# A nanobody against a Nif11 domain-containing protein

The starting design was a nanobody with all three CDRs and part of its framework laid against a mostly helical surface of the target, a Nif11 domain-containing protein from Bacillota. All structures and binding effects described here were computed, and none was measured.

Target sequence: MDIKKSIEELVDKIKNDKELRDNFTKDPVATVEKLLGVDLPEEQINQIVDAIKAKISLDKISSFFQK

Starting nanobody: QVQLVESGGGLVQAGGSLRLSCAVSGRTDNVEVLGWFRQAPGKEREFVAGIYVTWGTAYVADSAKGRFTISRDNAKNSVYLQMDSLKPEDTALYYCAAMEGSSDGYYSYDDAPIYWGQGTQVTVSS

Co-folded model of the target and the binder:
Amino acid sequence: MDIKKSIEELVDKIKNDKELRDNFTKDPVATVEKLLGVDLPEEQINQIVDAIKAKISLDKISSFFQK
Amino acid sequence: QVQLVESGGGLVQAGGSLRLSCAVSGRTDNVEVLGWFRQAPGKEREFVAGIYVTWGTAYVADSAKGRFTISRDNAKNSVYLQMDSLKPEDTALYYCAAMEGSSDGYYSYDDAPIYWGQGTQVTVSS
């Protein structure tokens, strides 16, 4: 599994589903665990959560940048 | 709607520092990004810094990287631009701006509503 490609796929799912977005904001670890469907160590889950936050934030700020 | 009022501009010597403040008011619950732009005479307005309000993630334009810092005070509903090591090239009218997001997860970034303040002047002398 390509971790970068998986993060991009998770970001796309979260961005396009209001309930997933709300759940990710409320409990990001649980949301990522459910979406991955695999049992990963907490440290790896936290790294994925941080990458998703960074990608979503960058996408939003990039739109702002272009104003 | 959203109202933005900037303050903290002024005249400063090169190498000096200023801190700009922006008070954000009105219907702010759909604001996703806050930040700063600037416009020098005869030039197009340019991005300086922005912050994604949900997680506090900040981005600073390359021209100001390492010198400017954006921050937010959630309790005061304010955003700040700390400007250090100022250069004459930083002379401009600085605008606070707020960008809304989609209400239902629509991610068309091109048409996101944006609100502007009236600006605060920063003048950096040699």

Numbering is sequential along each chain, with no antibody scheme. The binder's Val33, Phe37, Phe47, Ala97, Met99 and Ile114 surrounded target Phe64. CDR2 lay along the target helix bearing Lys53, Ser57 and Ile61, while CDR3 reached target Lys15, Arg21, Ser63 and Lys67. Each round made replacements in the baseline, the best binder so far, and was judged against it.

## Around target Phe64 and along CDR2

Round 1 combined L34T and A97I. Leu34 had grazed target Phe64, and Ala97 had packed against it. Introduced together, they gave a severely compromised predicted affinity. No reliable pose emerged. Isoleucine may have crowded the ring, though neither replacement was tested alone.

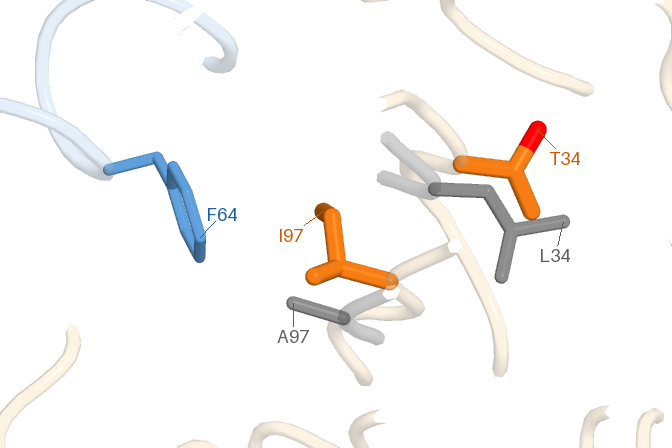
A97I and L34T beside target Phe64, with old side chains gray, new ones orange and target residues blue. The close-ups each come from a single predicted structure, whose polar contacts are dashed; the discussion ignores those that don't recur across predictions.

Round 2 looked at Y52R, where the tyrosine had rested on target Ser57 and Lys60. The prediction was greatly reduced binding. The binder could not be placed with confidence, plausibly because a packing ring had become a positive charge beside a lysine.

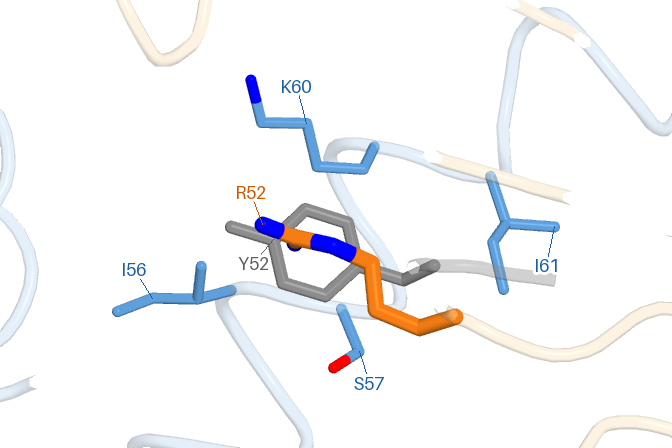
Y52R with target Ile56, Ser57, Lys60 and Ile61.

In round 3, I51P and T54I changed residues that had only brushed target Ile61 and Thr25, respectively. Adding them was expected to weaken binding. The pose was uncertain, so contacts offered no explanation, although proline could have disturbed the strand entering CDR2.

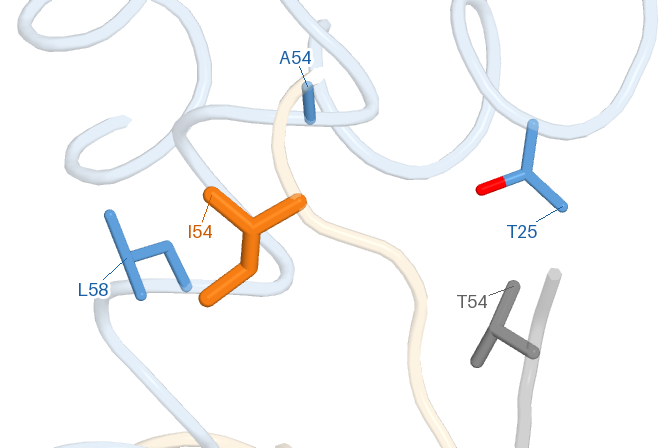
T54I, laid onto the earlier pose, with target Thr25, Ala54 and Leu58.

Round 4 paired T54F with Y107S. Thr54 had scarcely reached target Thr25, whereas Tyr107 had lain against target Lys15 and Arg21, hydrogen-bonding to the latter. The pair gave an improved predicted affinity and entered the baseline. Phe54 packed against Thr25, while Ser107 kept no steady contact. Binder Glu32 gained a salt bridge to Arg21, and binder Trp55 gained hydrogen bonds to target Ser57 and the Lys53 backbone. These gains probably outweighed the lost tyrosine, but the credit could not be divided.

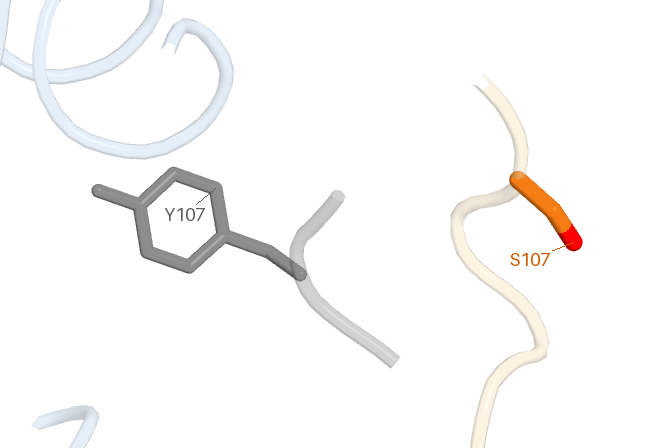
Y107S, with the old binder laid onto the new pose and no target residue near enough to draw.

Round 5 examined T57L, at a threonine that had touched and hydrogen-bonded to target Ser57. The prediction was essentially unchanged binding, and the baseline stood. Leucine lay against target Lys53 and Ser57, so extra packing may have offset the missing bond.

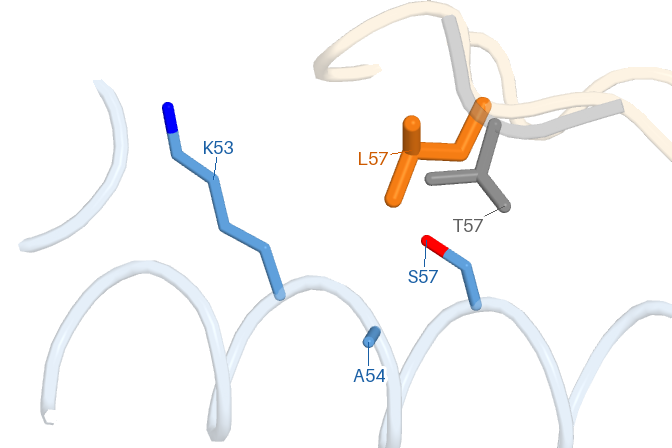
T57L with target Lys53, Ala54 and Ser57.

## The binder's glycines and the tip of CDR2

Round 6 brought G35S and G50V. Both glycines had lightly touched target Phe64, and Gly50 also Ile61. Adding these side chains was expected to make binding weaker. Ser35 met Phe64 and Val50 met target Ile61 and Phe65, but binder Phe47 lost Phe64 and binder Phe37 lost target Lys67. The added bulk seemed to hold the target off the framework rings.

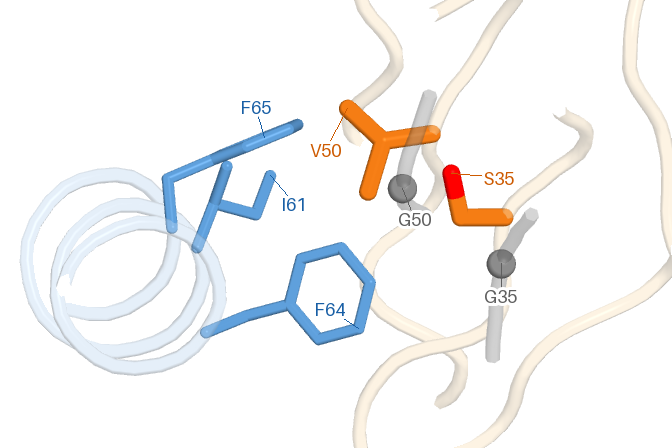
G50V and G35S with target Ile61, Phe64 and Phe65.

Round 7 combined L34V, W55D and S108N. Trp55 had packed against target Phe24, Lys53 and Ile56 besides making its hydrogen bonds; Leu34 had skimmed target Phe64, and Ser108 had no stable partner. Together they left the computed affinity badly compromised. No dependable pose remained. A carboxylate on a largely nonpolar patch was a likely cause, though not an isolated one.

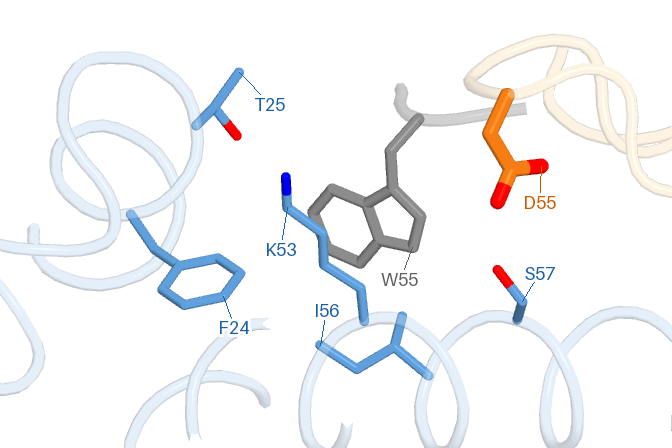
W55D with target Phe24, Thr25, Lys53, Ile56 and Ser57.

Round 8 looked at G50E, at the glycine just within reach of target Ile61 and Phe64. The predicted call was sharply reduced binding. The pose was unresolved, but a long, charged side chain probably fitted poorly in this close, hydrophobic space.

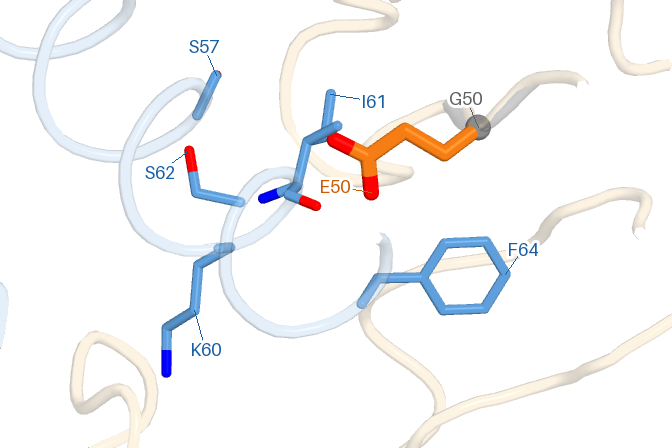
G50E, laid onto the earlier pose, with target Ser57, Lys60, Ile61, Ser62 and Phe64.

Round 9 made G35W, at the other glycine bordering target Phe64. Adding it was expected to make binding much weaker. Tryptophan packed against target Ile61 and Phe64 and hydrogen-bonded to the Ile61 backbone, but the pose shifted. Binder Glu32, Val33 and Phe37 lost target Arg21, Phe64 and Lys67, respectively. The indole apparently made its contacts by displacing others.

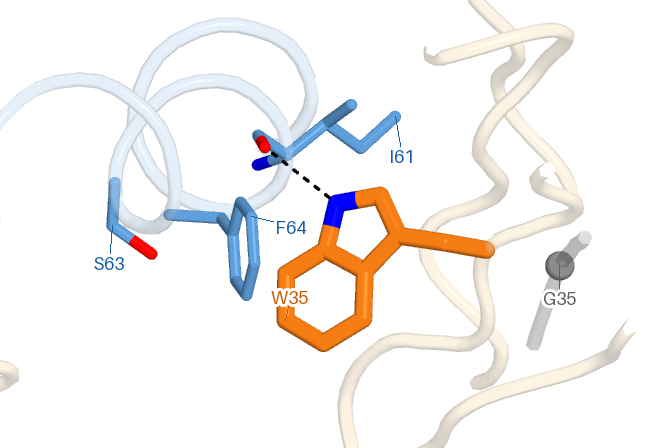
G35W with target Ile61, Ser63 and Phe64.

Round 10 joined L34F and G35V, both at the fringe of target Phe64, with W55M, which removed the indole from target Phe24, Lys53, Ile56 and Ser57. The combination gave a far poorer predicted affinity. With no trustworthy pose, crowding at position 35 and loss of the ring at 55 both remained possible causes.

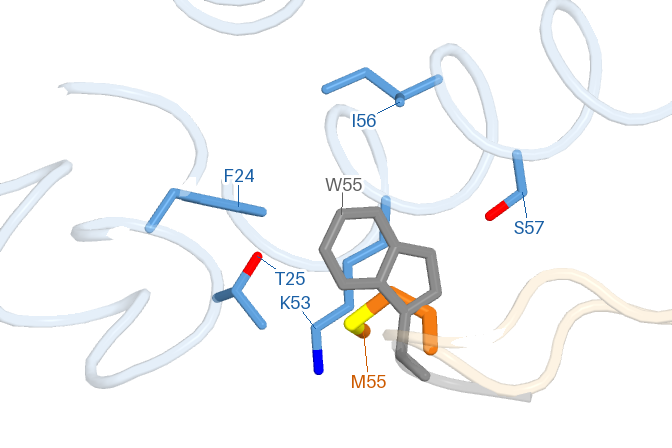
W55M, laid onto the earlier pose, with target Phe24, Thr25, Lys53, Ile56 and Ser57.

Round 11 examined W55F alone, replacing the indole that had covered that patch and bonded to target Ser57 and the Lys53 backbone. The prediction was enhanced binding, and the replacement was kept. Phe55 retained the packing against target Phe24, Lys53 and Ile56 without the hydrogen bonds, suggesting that the fit of a nonpolar ring mattered more.

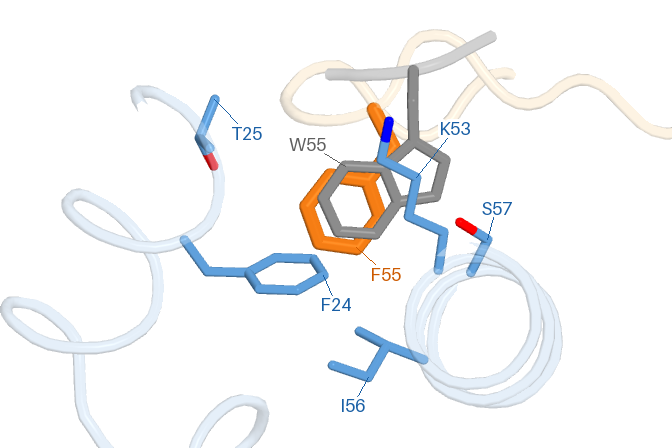
W55F with target Phe24, Thr25, Lys53, Ile56 and Ser57.

## The CDR3 loop

Round 12 made Y106S, S107Y and Y109N. Tyr106 and Ser107 had grazed target Asn16, while Tyr109 had rested on target Ser63 with a backbone hydrogen bond. Adding the three was expected to tighten binding, and all joined the baseline.

The restored Tyr107 packed against target Lys15, Arg21, Ile56, Asp59 and Lys60, with a hydrogen bond to Asp59 and a backbone bond to Lys60. Asn109 stayed on Ser63, bonded to Lys60 and made a backbone bond to target Lys67. Binder Gly105 gained a backbone bond to Arg21, and binder Phe54 moved from Arg21 back to target Thr25. Binder Glu32 lost its Arg21 bridge, and binder Ala112 its Lys67 bond. The changed neighbours may have let the tyrosine seat more fully than it originally had, though no replacement was isolated.

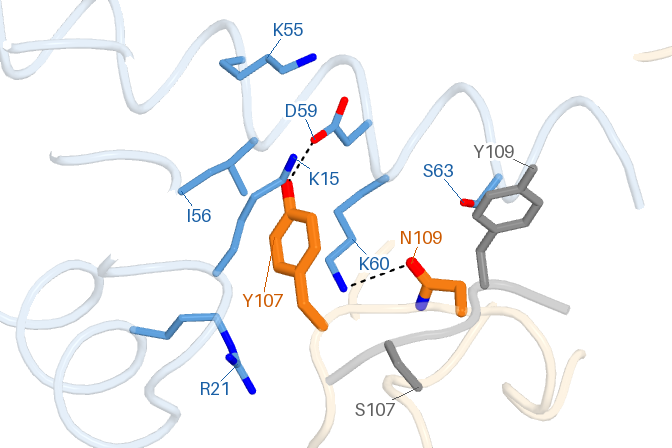
S107Y and Y109N, with the old binder laid onto the new pose, beside target Lys15, Arg21, Ile56, Asp59, Lys60 and Ser63.

Round 13 looked at A97L, where alanine had sat against target Phe64. The prediction was greatly reduced binding. Leucine still met Phe64, and binder Tyr107 and Asn109 gained hydrogen bonds, but binder Met99 left target Ser63 and Lys67, and binder Arg45 lost its bond to the Lys67 backbone. As with isoleucine earlier, the side chain was probably too large.

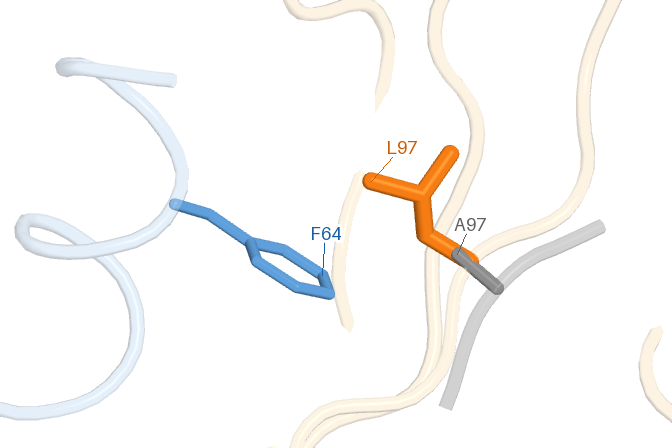
A97L beside target Phe64.

Round 14 combined T57V, Y107T and D110N. Thr57 had bonded to target Ser57, Tyr107 had held its broad site around target Asp59, and Asp110 had brushed target Lys67. Together they gave a heavily compromised modelled affinity. Val57 still touched Ser57 and Asn110 stayed peripheral, but Thr107 reached only target Lys15 and Lys60. Binder Phe54 lost target Thr25, and binder Met99 and Asn109 lost Lys67, although Ala112 regained it. Removing the seated tyrosine was the likeliest cause, but was not tested separately.

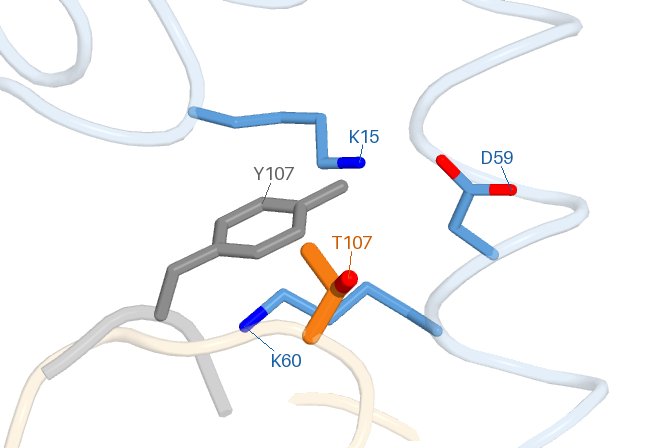
Y107T, with the old binder laid onto the new pose, beside target Lys15, Asp59 and Lys60.

## CDR2 along the target helix

Round 15 examined F55H, at the ring lying on target Phe24, Lys53 and Ile56. The predicted call was a steep drop in binding. Histidine kept those contacts and bonded to target Ser57. CDR3 gained bonds to target Ile56 and Ser63, but binder Tyr107 lost its bond to target Asp59, and binder Glu32 its packing against target Lys60. A polar ring seemed a poor match for this patch.

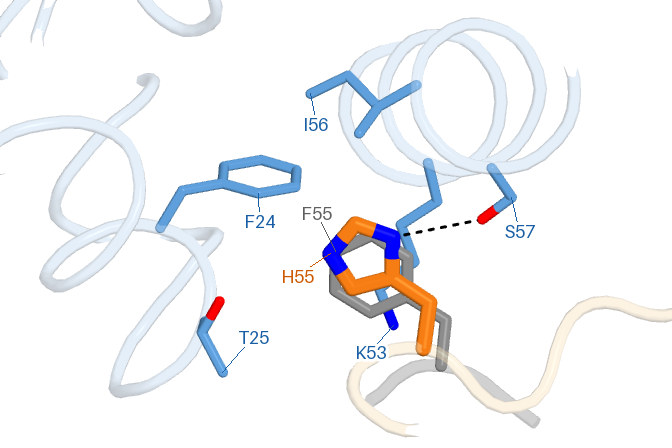
F55H with target Phe24, Thr25, Lys53, Ile56 and Ser57.

Round 16 paired T57V with Y59S. Thr57 had hydrogen-bonded to target Ser57, and Tyr59 had leaned on target Ile61. Adding the pair was expected to make binding tighter, and both were kept. Val57 and Ser59 packed against the same partners, without the hydrogen bond, so the contacts did not explain the gain.

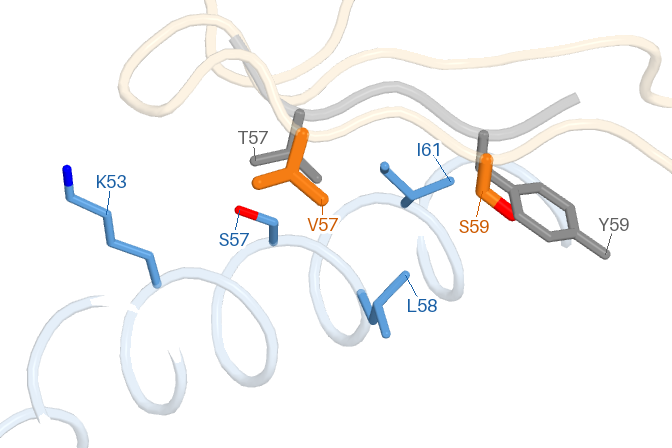
Y59S and T57V with target Lys53, Ser57, Leu58 and Ile61.

## The whole interface

The best design carried T54F, W55F, T57V, Y59S, Y106S and Y109N. It had a confidently modelled interface and was predicted to bind far better than the start.

Final nanobody: QVQLVESGGGLVQAGGSLRLSCAVSGRTDNVEVLGWFRQAPGKEREFVAGIYVFFGVASVADSAKGRFTISRDNAKNSVYLQMDSLKPEDTALYYCAAMEGSSDGSYSNDDAPIYWGQGTQVTVSS

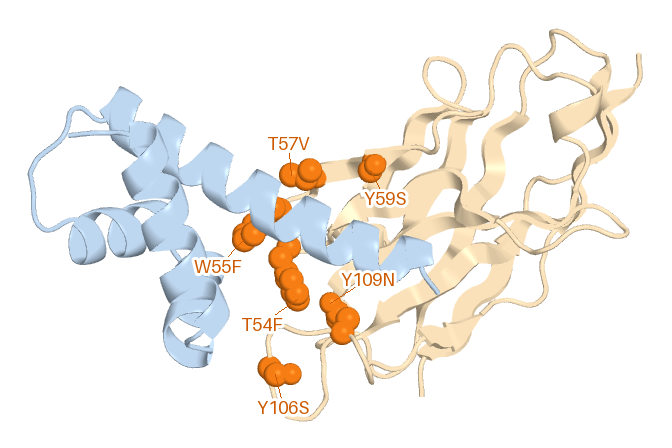
The final complex, with the target pale blue, the binder pale orange and side chains that differ from the start as orange spheres.

The predictions favored a hydrophobic cradle for target Ile61, Phe64 and Phe65, built from binder Val33, Phe37, Phe47, Met99 and Ile114, with Gly35, Gly50 and Ala97 left small. In CDR2 they favored Tyr52 against target Lys60, Phe54 on target Thr25 and Phe55 on target Phe24 and Ile56, while binder position 57 needed no hydroxyl and 59 no ring. On the charged flank, the preferred design seated Tyr107 by target Asp59, with binder Glu32 and Asn109 engaging target Lys60.

They argued against bulk at binder positions 35, 50 and 97, arginine at 52 and polar side chains at 55. Extra hydrogen bonds did not rescue predicted binding when the cradle was crowded or the nonpolar ring at 55 was lost.